Designing a minibinder against a Gemmiger DUF3783 protein

The target was the DUF3783 domain-containing protein from Gemmiger, possibly just one domain of it.

Target sequence: MKAHIHQDPRALLLWGIFPETPGCDELLRRAAAFRLNPRFVGAADFDTTIGDLCAGKASVPVQNLPDPLPLADTRAMIVGGLRYDNGDLNAWLDAVKKTGLTFPVRAAVTPTSAAWTLGHLLEELSAEHAALGSSQAEQAQ

Starting binder: QSAALPLFFLDDDGEINRKLFELMDEPRPIKEFEKFIEFVSKRRGEKYAEVMKALIEKKLRERERERQ

Co-folded model of the target and the binder:
Amino acid sequence: MKAHIHQDPRALLLWGIFPETPGCDELLRRAAAFRLNPRFVGAADFDTTIGDLCAGKASVPVQNLPDPLPLADTRAMIVGGLRYDNGDLNAWLDAVKKTGLTFPVRAAVTPTSAAWTLGHLLEELSAEHAALGSSQAEQAQ
Amino acid sequence: QSAALPLFFLDDDGEINRKLFELMDEPRPIKEFEKFIEFVSKRRGEKYAEVMKALIEKKLRERERERQ
């Protein structure tokens, strides 16, 4: 009876996008079809762990907020609880493309990242995104 | 079957993601990623593939440390 005590909750953390953004209603309808619990996250969530955010727990007060914020002008989504081995994760990514919304930064929750604060994960994703983007721009020349 | 995913970020190309997830499903040395890296190089260029290889190596070390 303990087979699922270490499963990540099915969750969708949304950075840099708001409920009023065109296409967001469709995104949320598709998230519901995947049993993902959506949460719009921002600077107030920086000191809360990804695991707690995905579990729907209230955010803790922020102690220190970096300046500038990581990914301050970039939309990001962080998805937890979808399995890659049954095709659910790829099906979700395809469903997102159909909404017309773009998320230049996309991430999946891992056991390592679940223990990180949102701020720490966004800093790591920002560095990875910049590195991949620079290499892609150089190759395009 | 763990639902853990191998990378923090997800590529825009679902075929890159699928191939990477299949390789990351079990512990593997970086040498077993050679054909995948060649695939990425042909689709996105050599520099992109080099950065992705470095990110994979970092993730493999992180996964090994978390297991201990």

All structures and binding effects described here were computed, and none was measured in a laboratory.

The first variant changed the binder's Leu7 to Gln, Asn17 to Leu and Lys47 to Ser. Loop residue Leu7 and helix 1 residue Asn17 had only grazed the target, while Lys47, in helix 3, had formed a salt bridge with the target's Glu138. The variant was predicted to bind far worse, with no reliable pose. Serine cannot supply that charge pairing, which may have contributed.

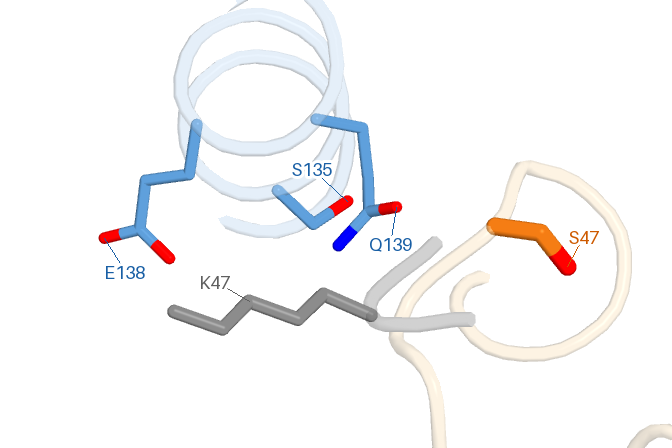
Lys47 to Ser, overlaid on the starting pose near target Ser135, Glu138 and Gln139, with the old side chain gray, the new one orange and target residues blue. The close-ups each come from a single predicted structure, whose polar contacts are dashed; the discussion ignores those that don't recur across predictions.

Next came Phe9 to Ile in the loop and Phe21 to Tyr in helix 1. Phe9 had rested on the target's Leu132, and Phe21 on its Tyr84 and Leu89. Predicted binding improved, making this the current lead. Ile9 packed against the target's Val105, Leu125, Glu128 and His129, and its backbone hydrogen-bonded to Glu128. Tyr21 lay against the target's Tyr84 and Asp85. A better-seated loop may explain the gain, though tyrosine's hydroxyl could also suit its partly polar surroundings.

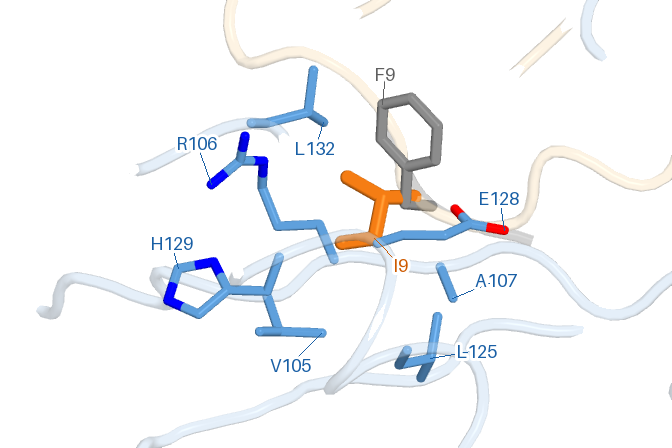
Phe9 to Ile among target Val105, Leu125, Glu128, His129 and Leu132.

Met24 to Val, Arg44 to His and Val51 to Phe followed. Only Val51, in helix 3, had held steady contacts, with the target's Ala131, Leu132 and Ser135. This combination was predicted to bind far worse and could not be placed confidently. A phenyl ring may have been too bulky where the two helices met.

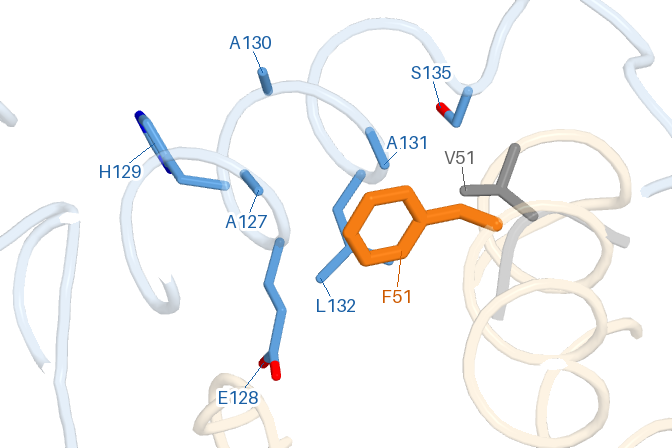
Val51 to Phe, overlaid on the lead's pose near target Ala131, Leu132 and Ser135.

Another variant carried Ile9 to Leu, Leu10 to Pro and Lys59 to Leu. Beside Ile9 and its contacts, Leu10 had packed on the target's Leu89 and Leu93 and paired backbone to backbone with its strand residue Arg106. Lys59, in helix 3, had bridged the target's Glu124 and Glu128. The prediction was for far worse binding, without a dependable pose. Proline lacks a backbone NH and could have disrupted the pairing, while leucine at 59 removed a complementary charge.

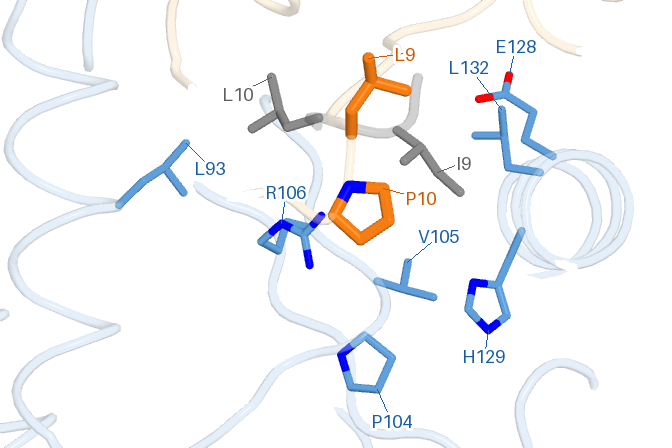
Leu10 to Pro and Ile9 to Leu, overlaid on the lead's pose near target Leu93, Val105, Arg106 and Glu128.

Ile9 to Val was then combined with Asp12 to Tyr and Arg18 to Asn. In the loop, Ile9 had touched four target residues and Asp12 had formed a salt bridge with the target's Lys97; Arg18 had scarcely reached the surface. The variant was predicted to bind worse. Val9 lost the target's His129 and Tyr12 gave up the salt bridge, losses that probably outweighed Asn18's new hydrogen bond to the target's Asn90.

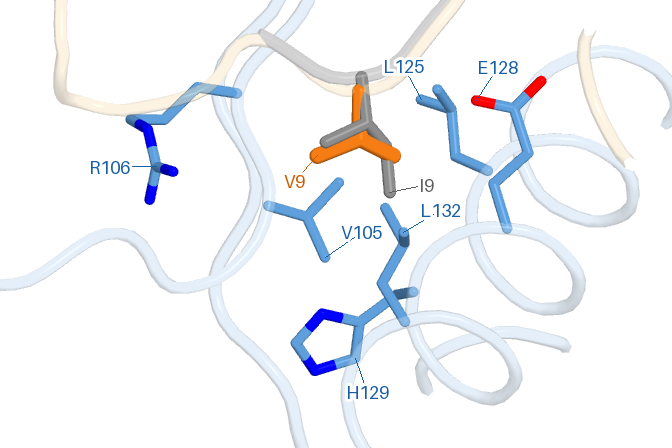
Ile9 to Val beside target Val105, Leu125, Glu128 and His129.

The next edits were Leu7 to Ile, Asp12 to Val and Asn17 to Tyr. Leu7 had brushed the target's Glu128, Asp12 had paired with its Lys97, and Asn17 had lain on its Tyr84. Modelled binding was worse. The pose shifted, with Val12 touching the target's Lys97 and Glu138 but unable to form a salt bridge. The acid at 12 may have helped position the loop.

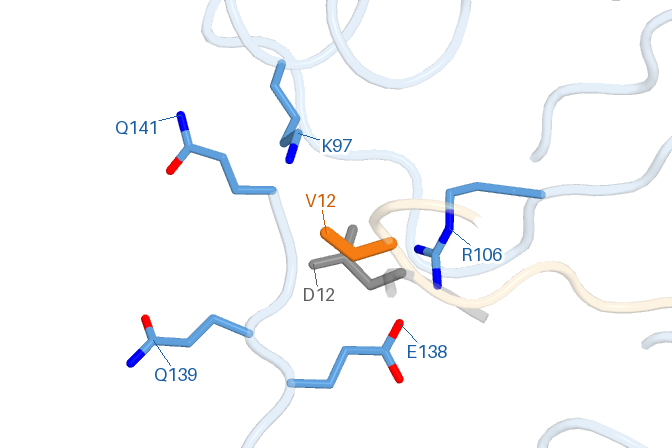
Asp12 to Val with target Lys97, Arg106 and Glu138.

Leu7 to Phe came with Met52 to Leu and Leu55 to Tyr. Leu7 and Met52 had been marginal contacts, whereas Leu55, in helix 3, had packed on the target's Ala131 and Leu132. This too was predicted to bind worse. Phe7 reached the target's Leu121 and Leu125, but Ile9 lost Leu125, and Tyr55 moved off Leu132. The larger rings seemed to displace existing packing as they added their own.

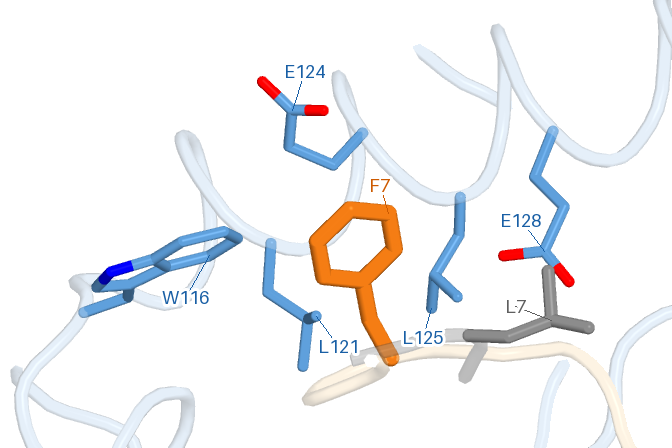
Leu7 to Phe near target Trp116, Leu121 and Leu125, with the old binder overlaid on the new pose.

Ile9 to Leu returned alongside Lys59 to His and Arg61 to Gly. Ile9 had sat against the target's Val105 and Leu125, Lys59 had bridged two target glutamates, and Arg61 had no steady partner. Worse binding was predicted. Leu9 kept all of isoleucine's contacts, but His59, shorter and mostly neutral, lost both salt bridges. That was the likeliest cause, although glycine could also have loosened helix 3.

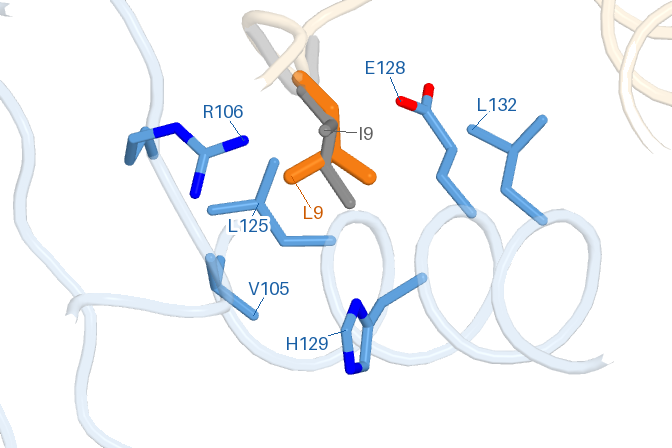
Ile9 to Leu among target Val105, Leu125, Glu128 and His129.

A further variant made Leu10 to Phe, Val51 to Ala and Ala54 to Leu. Leu10 had anchored the loop and Val51 had met the target helix, while Ala54 lacked steady contact. It was predicted to bind worse than the current lead. Phe10 preserved the backbone pairing but lost the target's Leu93, Ala51 only skimmed valine's former partners, and Leu54 found none. Poorer fit at 10 or 51 could account for this.

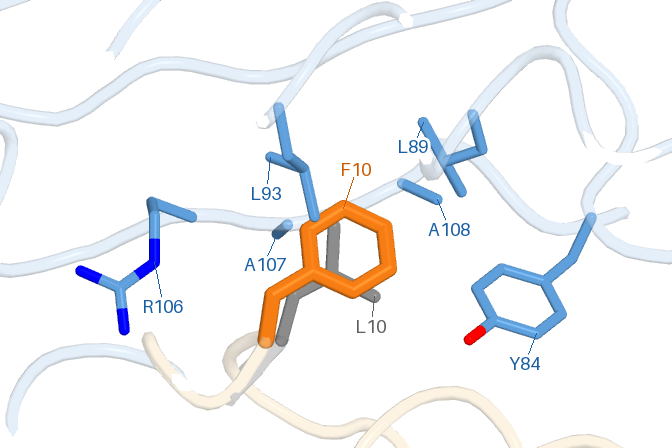
Leu10 to Phe near target Leu89, Leu93, Arg106 and Ala108.

Arg44 to His and Val51 to Phe were then tried without the Met24 edit. Arg44, in helix 2, had no stable partner, and Val51 had packed around the target's Leu132. The pair was predicted to bind far worse, again with no trustworthy pose. The earlier failure therefore had not required Val24. Crowding at 51 remained plausible, but His44 was not ruled out.

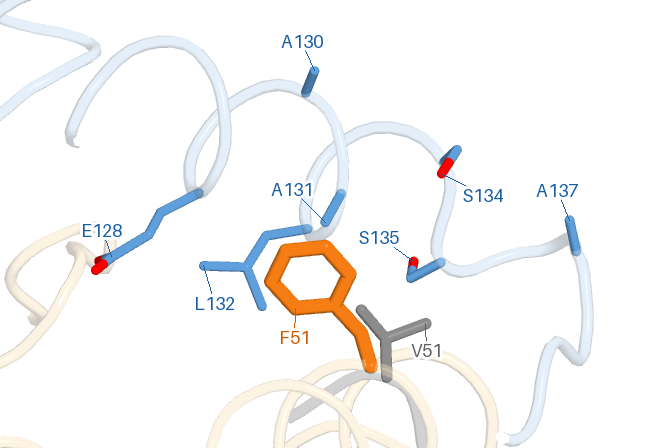
Val51 to Phe, overlaid on the lead's pose beside target Ala131, Leu132 and Ser135.

Leu7 to Lys and Met52 to Leu altered residues that had lightly touched the target's Glu128 and Leu132, respectively. Predicted binding was probably worse. Lys7 formed no salt bridge, Leu52 made no steady contact, and the binder's Lys47 slipped off the target's Glu138. Simply placing a positive charge near an acid had apparently bought nothing.

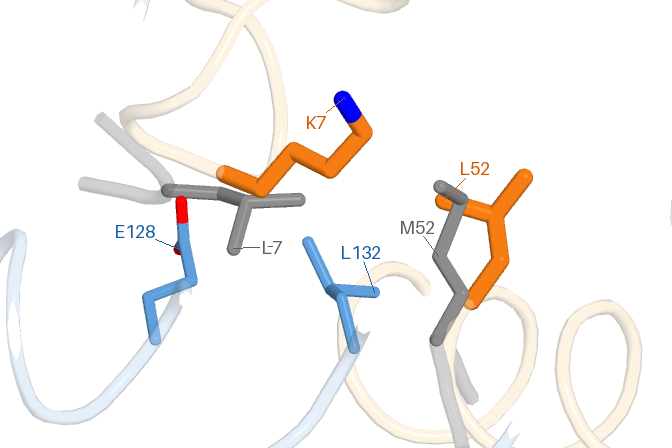
Leu7 to Lys and Met52 to Leu near target Glu128 and Leu132.

Helix 3 next received Val51 to Ile, Leu55 to Val and Lys59 to Glu. The first two had packed on the target's Ala131 and Leu132, and Lys59 had paired with its Glu124 and Glu128. The variant was predicted to bind far worse, and its placement was uncertain. Glu59 would be expected to repel those acids, and the other edits may have spoiled the helix packing.

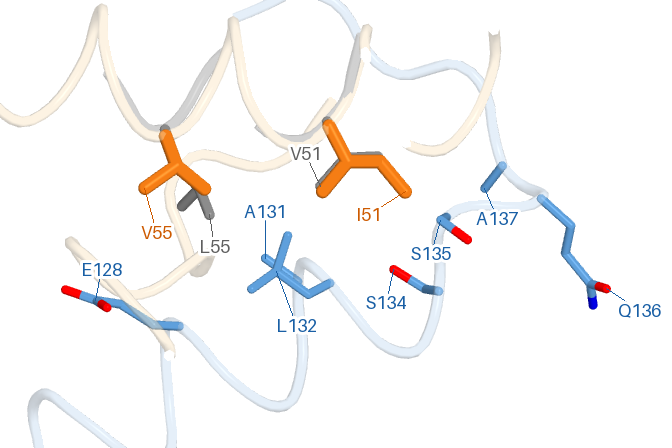
Val51 to Ile and Leu55 to Val, overlaid on the lead's pose near target Glu128, Ala131 and Leu132.

Leu7 to Lys reappeared with Asp12 to Trp and Lys47 to Thr. Leu7 had grazed the target's Glu128, Asp12 had bonded to its Lys97, and Lys47 had leaned on its Glu138. Far worse binding was predicted, and no convincing pose emerged. Removing two charged residues from oppositely charged partners was a possible cause.

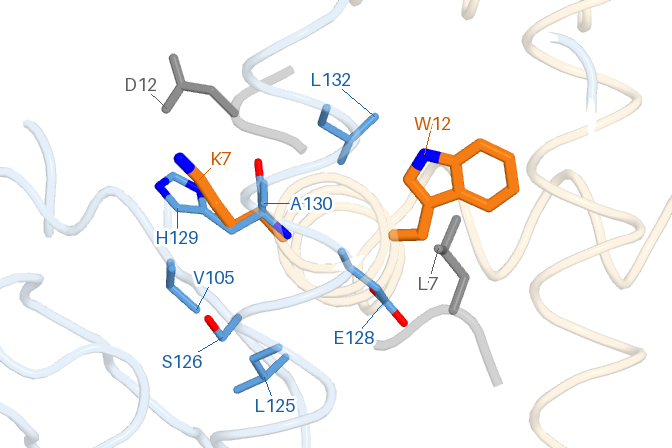
Asp12 to Trp and Leu7 to Lys, overlaid on the lead's pose with target Val105, Leu125, Glu128 and Leu132.

Leu10 to Gln and Lys47 to Leu changed the residue resting on the target's Leu89 and Leu93 and the one beside its Glu138. Computed binding was far worse, with the pose unresolved. The edits plausibly mismatched both sites, putting a polar amide against hydrophobic side chains and a hydrocarbon beside an acid.

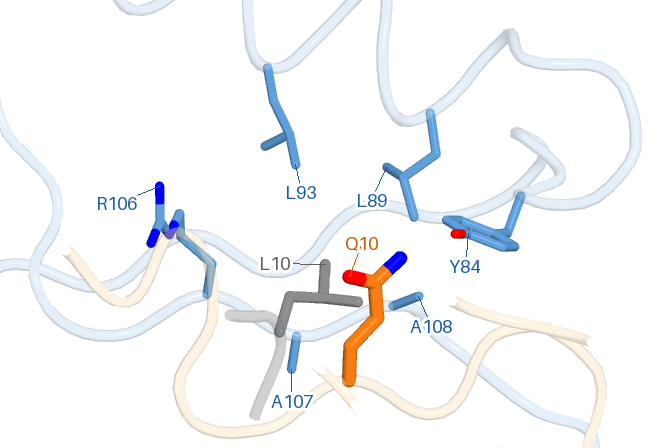
Leu10 to Gln, overlaid on the lead's pose among target Tyr84, Leu89, Leu93 and Arg106.

Asn17 to Phe and Tyr48 to Phe came next. Asn17 had touched the target's Tyr84, and Tyr48, in helix 3, its Leu132. This variant was predicted to bind far worse. Phe17 reached the target's Leu89 and Ala108, the pose shifted, and Leu10 lost both Leu93 and its backbone pairing with Arg106. The ring at 17 may have competed for Leu10's site.

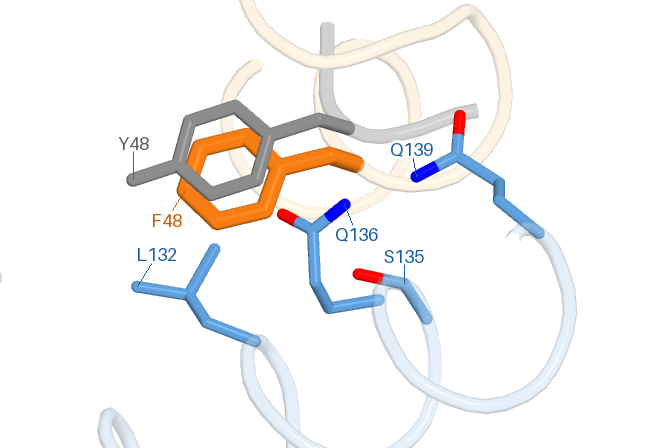
Tyr48 to Phe beside target Leu132, Ser135, Gln136 and Gln139.

The following variant combined Gly14 to Pro and Met24 to Val in helix 1 with Glu34 to Lys in helix 2. Gly14 had brushed the target's Asn90, and the others had no steady contacts. It was predicted to bind better and became the current lead. Val24 packed on the target's Thr110, and the binder's Arg63 gained a hydrogen bond to Thr112, although Lys47 left Glu138. Pro14 and Lys34 added no contacts, but proline may have stiffened the start of helix 1.

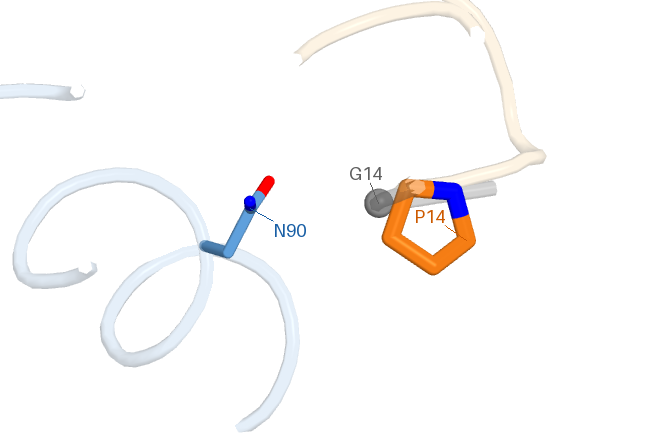
Gly14 to Pro near target Asn90.

Phe8 to His, Ile9 to His and Asp25 to Arg were then applied. In the loop, Phe8 had packed on the target's Glu128 and Leu132, and Ile9 around its Leu125. Asp25, in helix 1, had hydrogen-bonded to the target's Thr112. Predicted binding was better, and this became the current lead. Both histidines hydrogen-bonded to Glu128, with His8 also packing on the target's Trp116 and Leu121, and His9 on Leu132. Arg25 formed a salt bridge with the target's Asp8 and bonded to its Val109 backbone. All three offered hydrogen-bond donors to target acids, so any could have contributed.

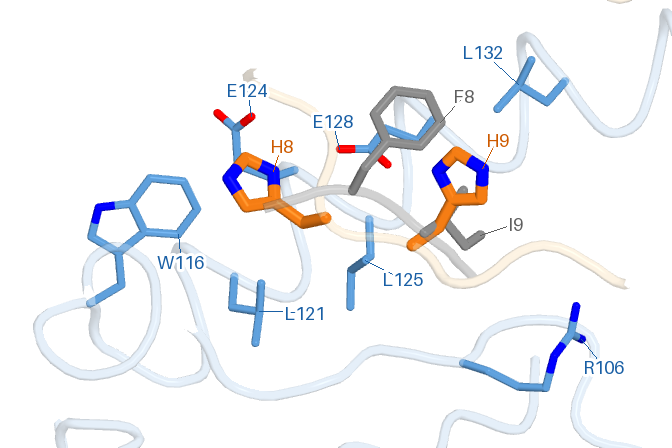
Ile9 to His and Phe8 to His around target Trp116, Leu121, Glu128 and Leu132.

Arg18 to Gln, Lys47 to Val and Leu55 to Glu followed. Arg18 had lain on the target's Tyr84, Lys47 had regained its salt bridge with Glu138, and Leu55 had packed on Glu128 and Leu132. The variant was predicted to bind worse. Gln18 kept its contact, but Val47 and Glu55 hardly met the target. Lost charge pairing and an acid placed near Glu128 were likely reasons.

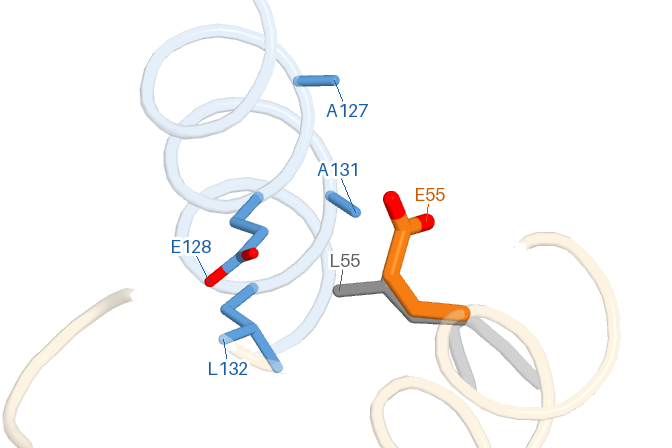
Leu55 to Glu near target Ala127, Glu128, Ala131 and Leu132.

His8 to Phe was tried with Arg44 to His and Lys59 to Arg. His8 and Lys59 had both engaged the target's Glu128, while Arg44 had skimmed its Gln136 and Gln139. Binding was predicted to be far worse. Phe8 moved to the target's Leu89 and Ala108, and Arg59 retained only Glu124. His9 lost its backbone bond to Glu128, and Arg25 its salt bridge. Unravelling the network around Glu128 probably mattered most.

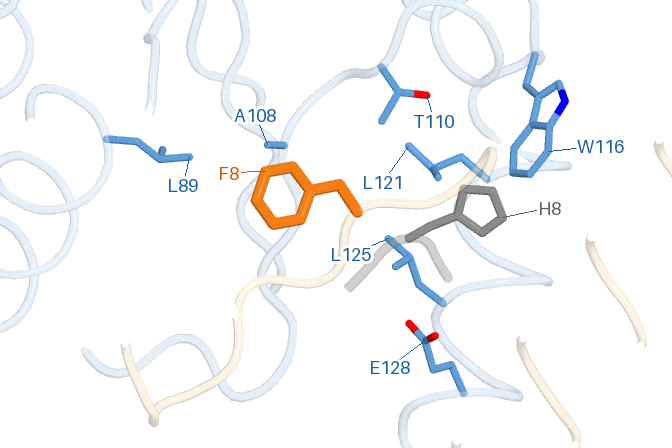
His8 to Phe with target Leu89, Ala108, Trp116, Leu121 and Glu128.

The best design overall carried Phe8 to His, Phe9 to His, Gly14 to Pro, Phe21 to Tyr, Met24 to Val, Asp25 to Arg and Glu34 to Lys. It was predicted to bind far better than the start, with a confidently modelled interface.

Final binder: QSAALPLHHLDDDPEINRKLYELVREPRPIKEFKKFIEFVSKRRGEKYAEVMKALIEKKLRERERERQ

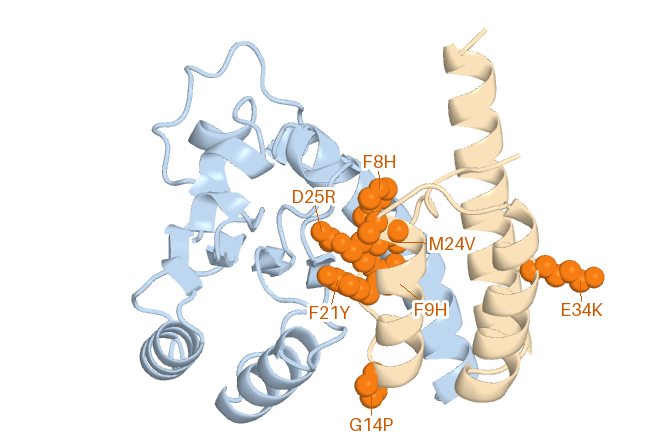
The final complex, with the target pale blue, the binder pale orange and side chains that differ from the start as orange spheres.

Although no edit was tested alone, the predictions favored a consistent arrangement. The binder's loop did best with leucine at 10, packed on the target's Leu89 and Leu93 and backbone-paired with Arg106. Histidines at 8 and 9 combined packing with hydrogen bonds to the target's Glu128, and Asp12 paired with a basic target residue, finally Arg106. In helix 1, Asn17, Arg18 and Tyr21 covered the target's Tyr84, Val24 met its Thr110, and Arg25 reached its Asp8. Helix 3 favored Tyr48, Val51, Met52 and Leu55 around the target's Leu132, flanked by Lys47 for its Glu138 and Lys59 for its Glu124 and Glu128.

The predictions argued against replacing Leu10, resizing Val51 or Leu55, putting large hydrophobic residues at 17, removing the charges at 12, 47 or 59, and bringing acids near the target's Glu128. Extra hydrophobic bulk was repeatedly less favored than a close fit with matching polar partners.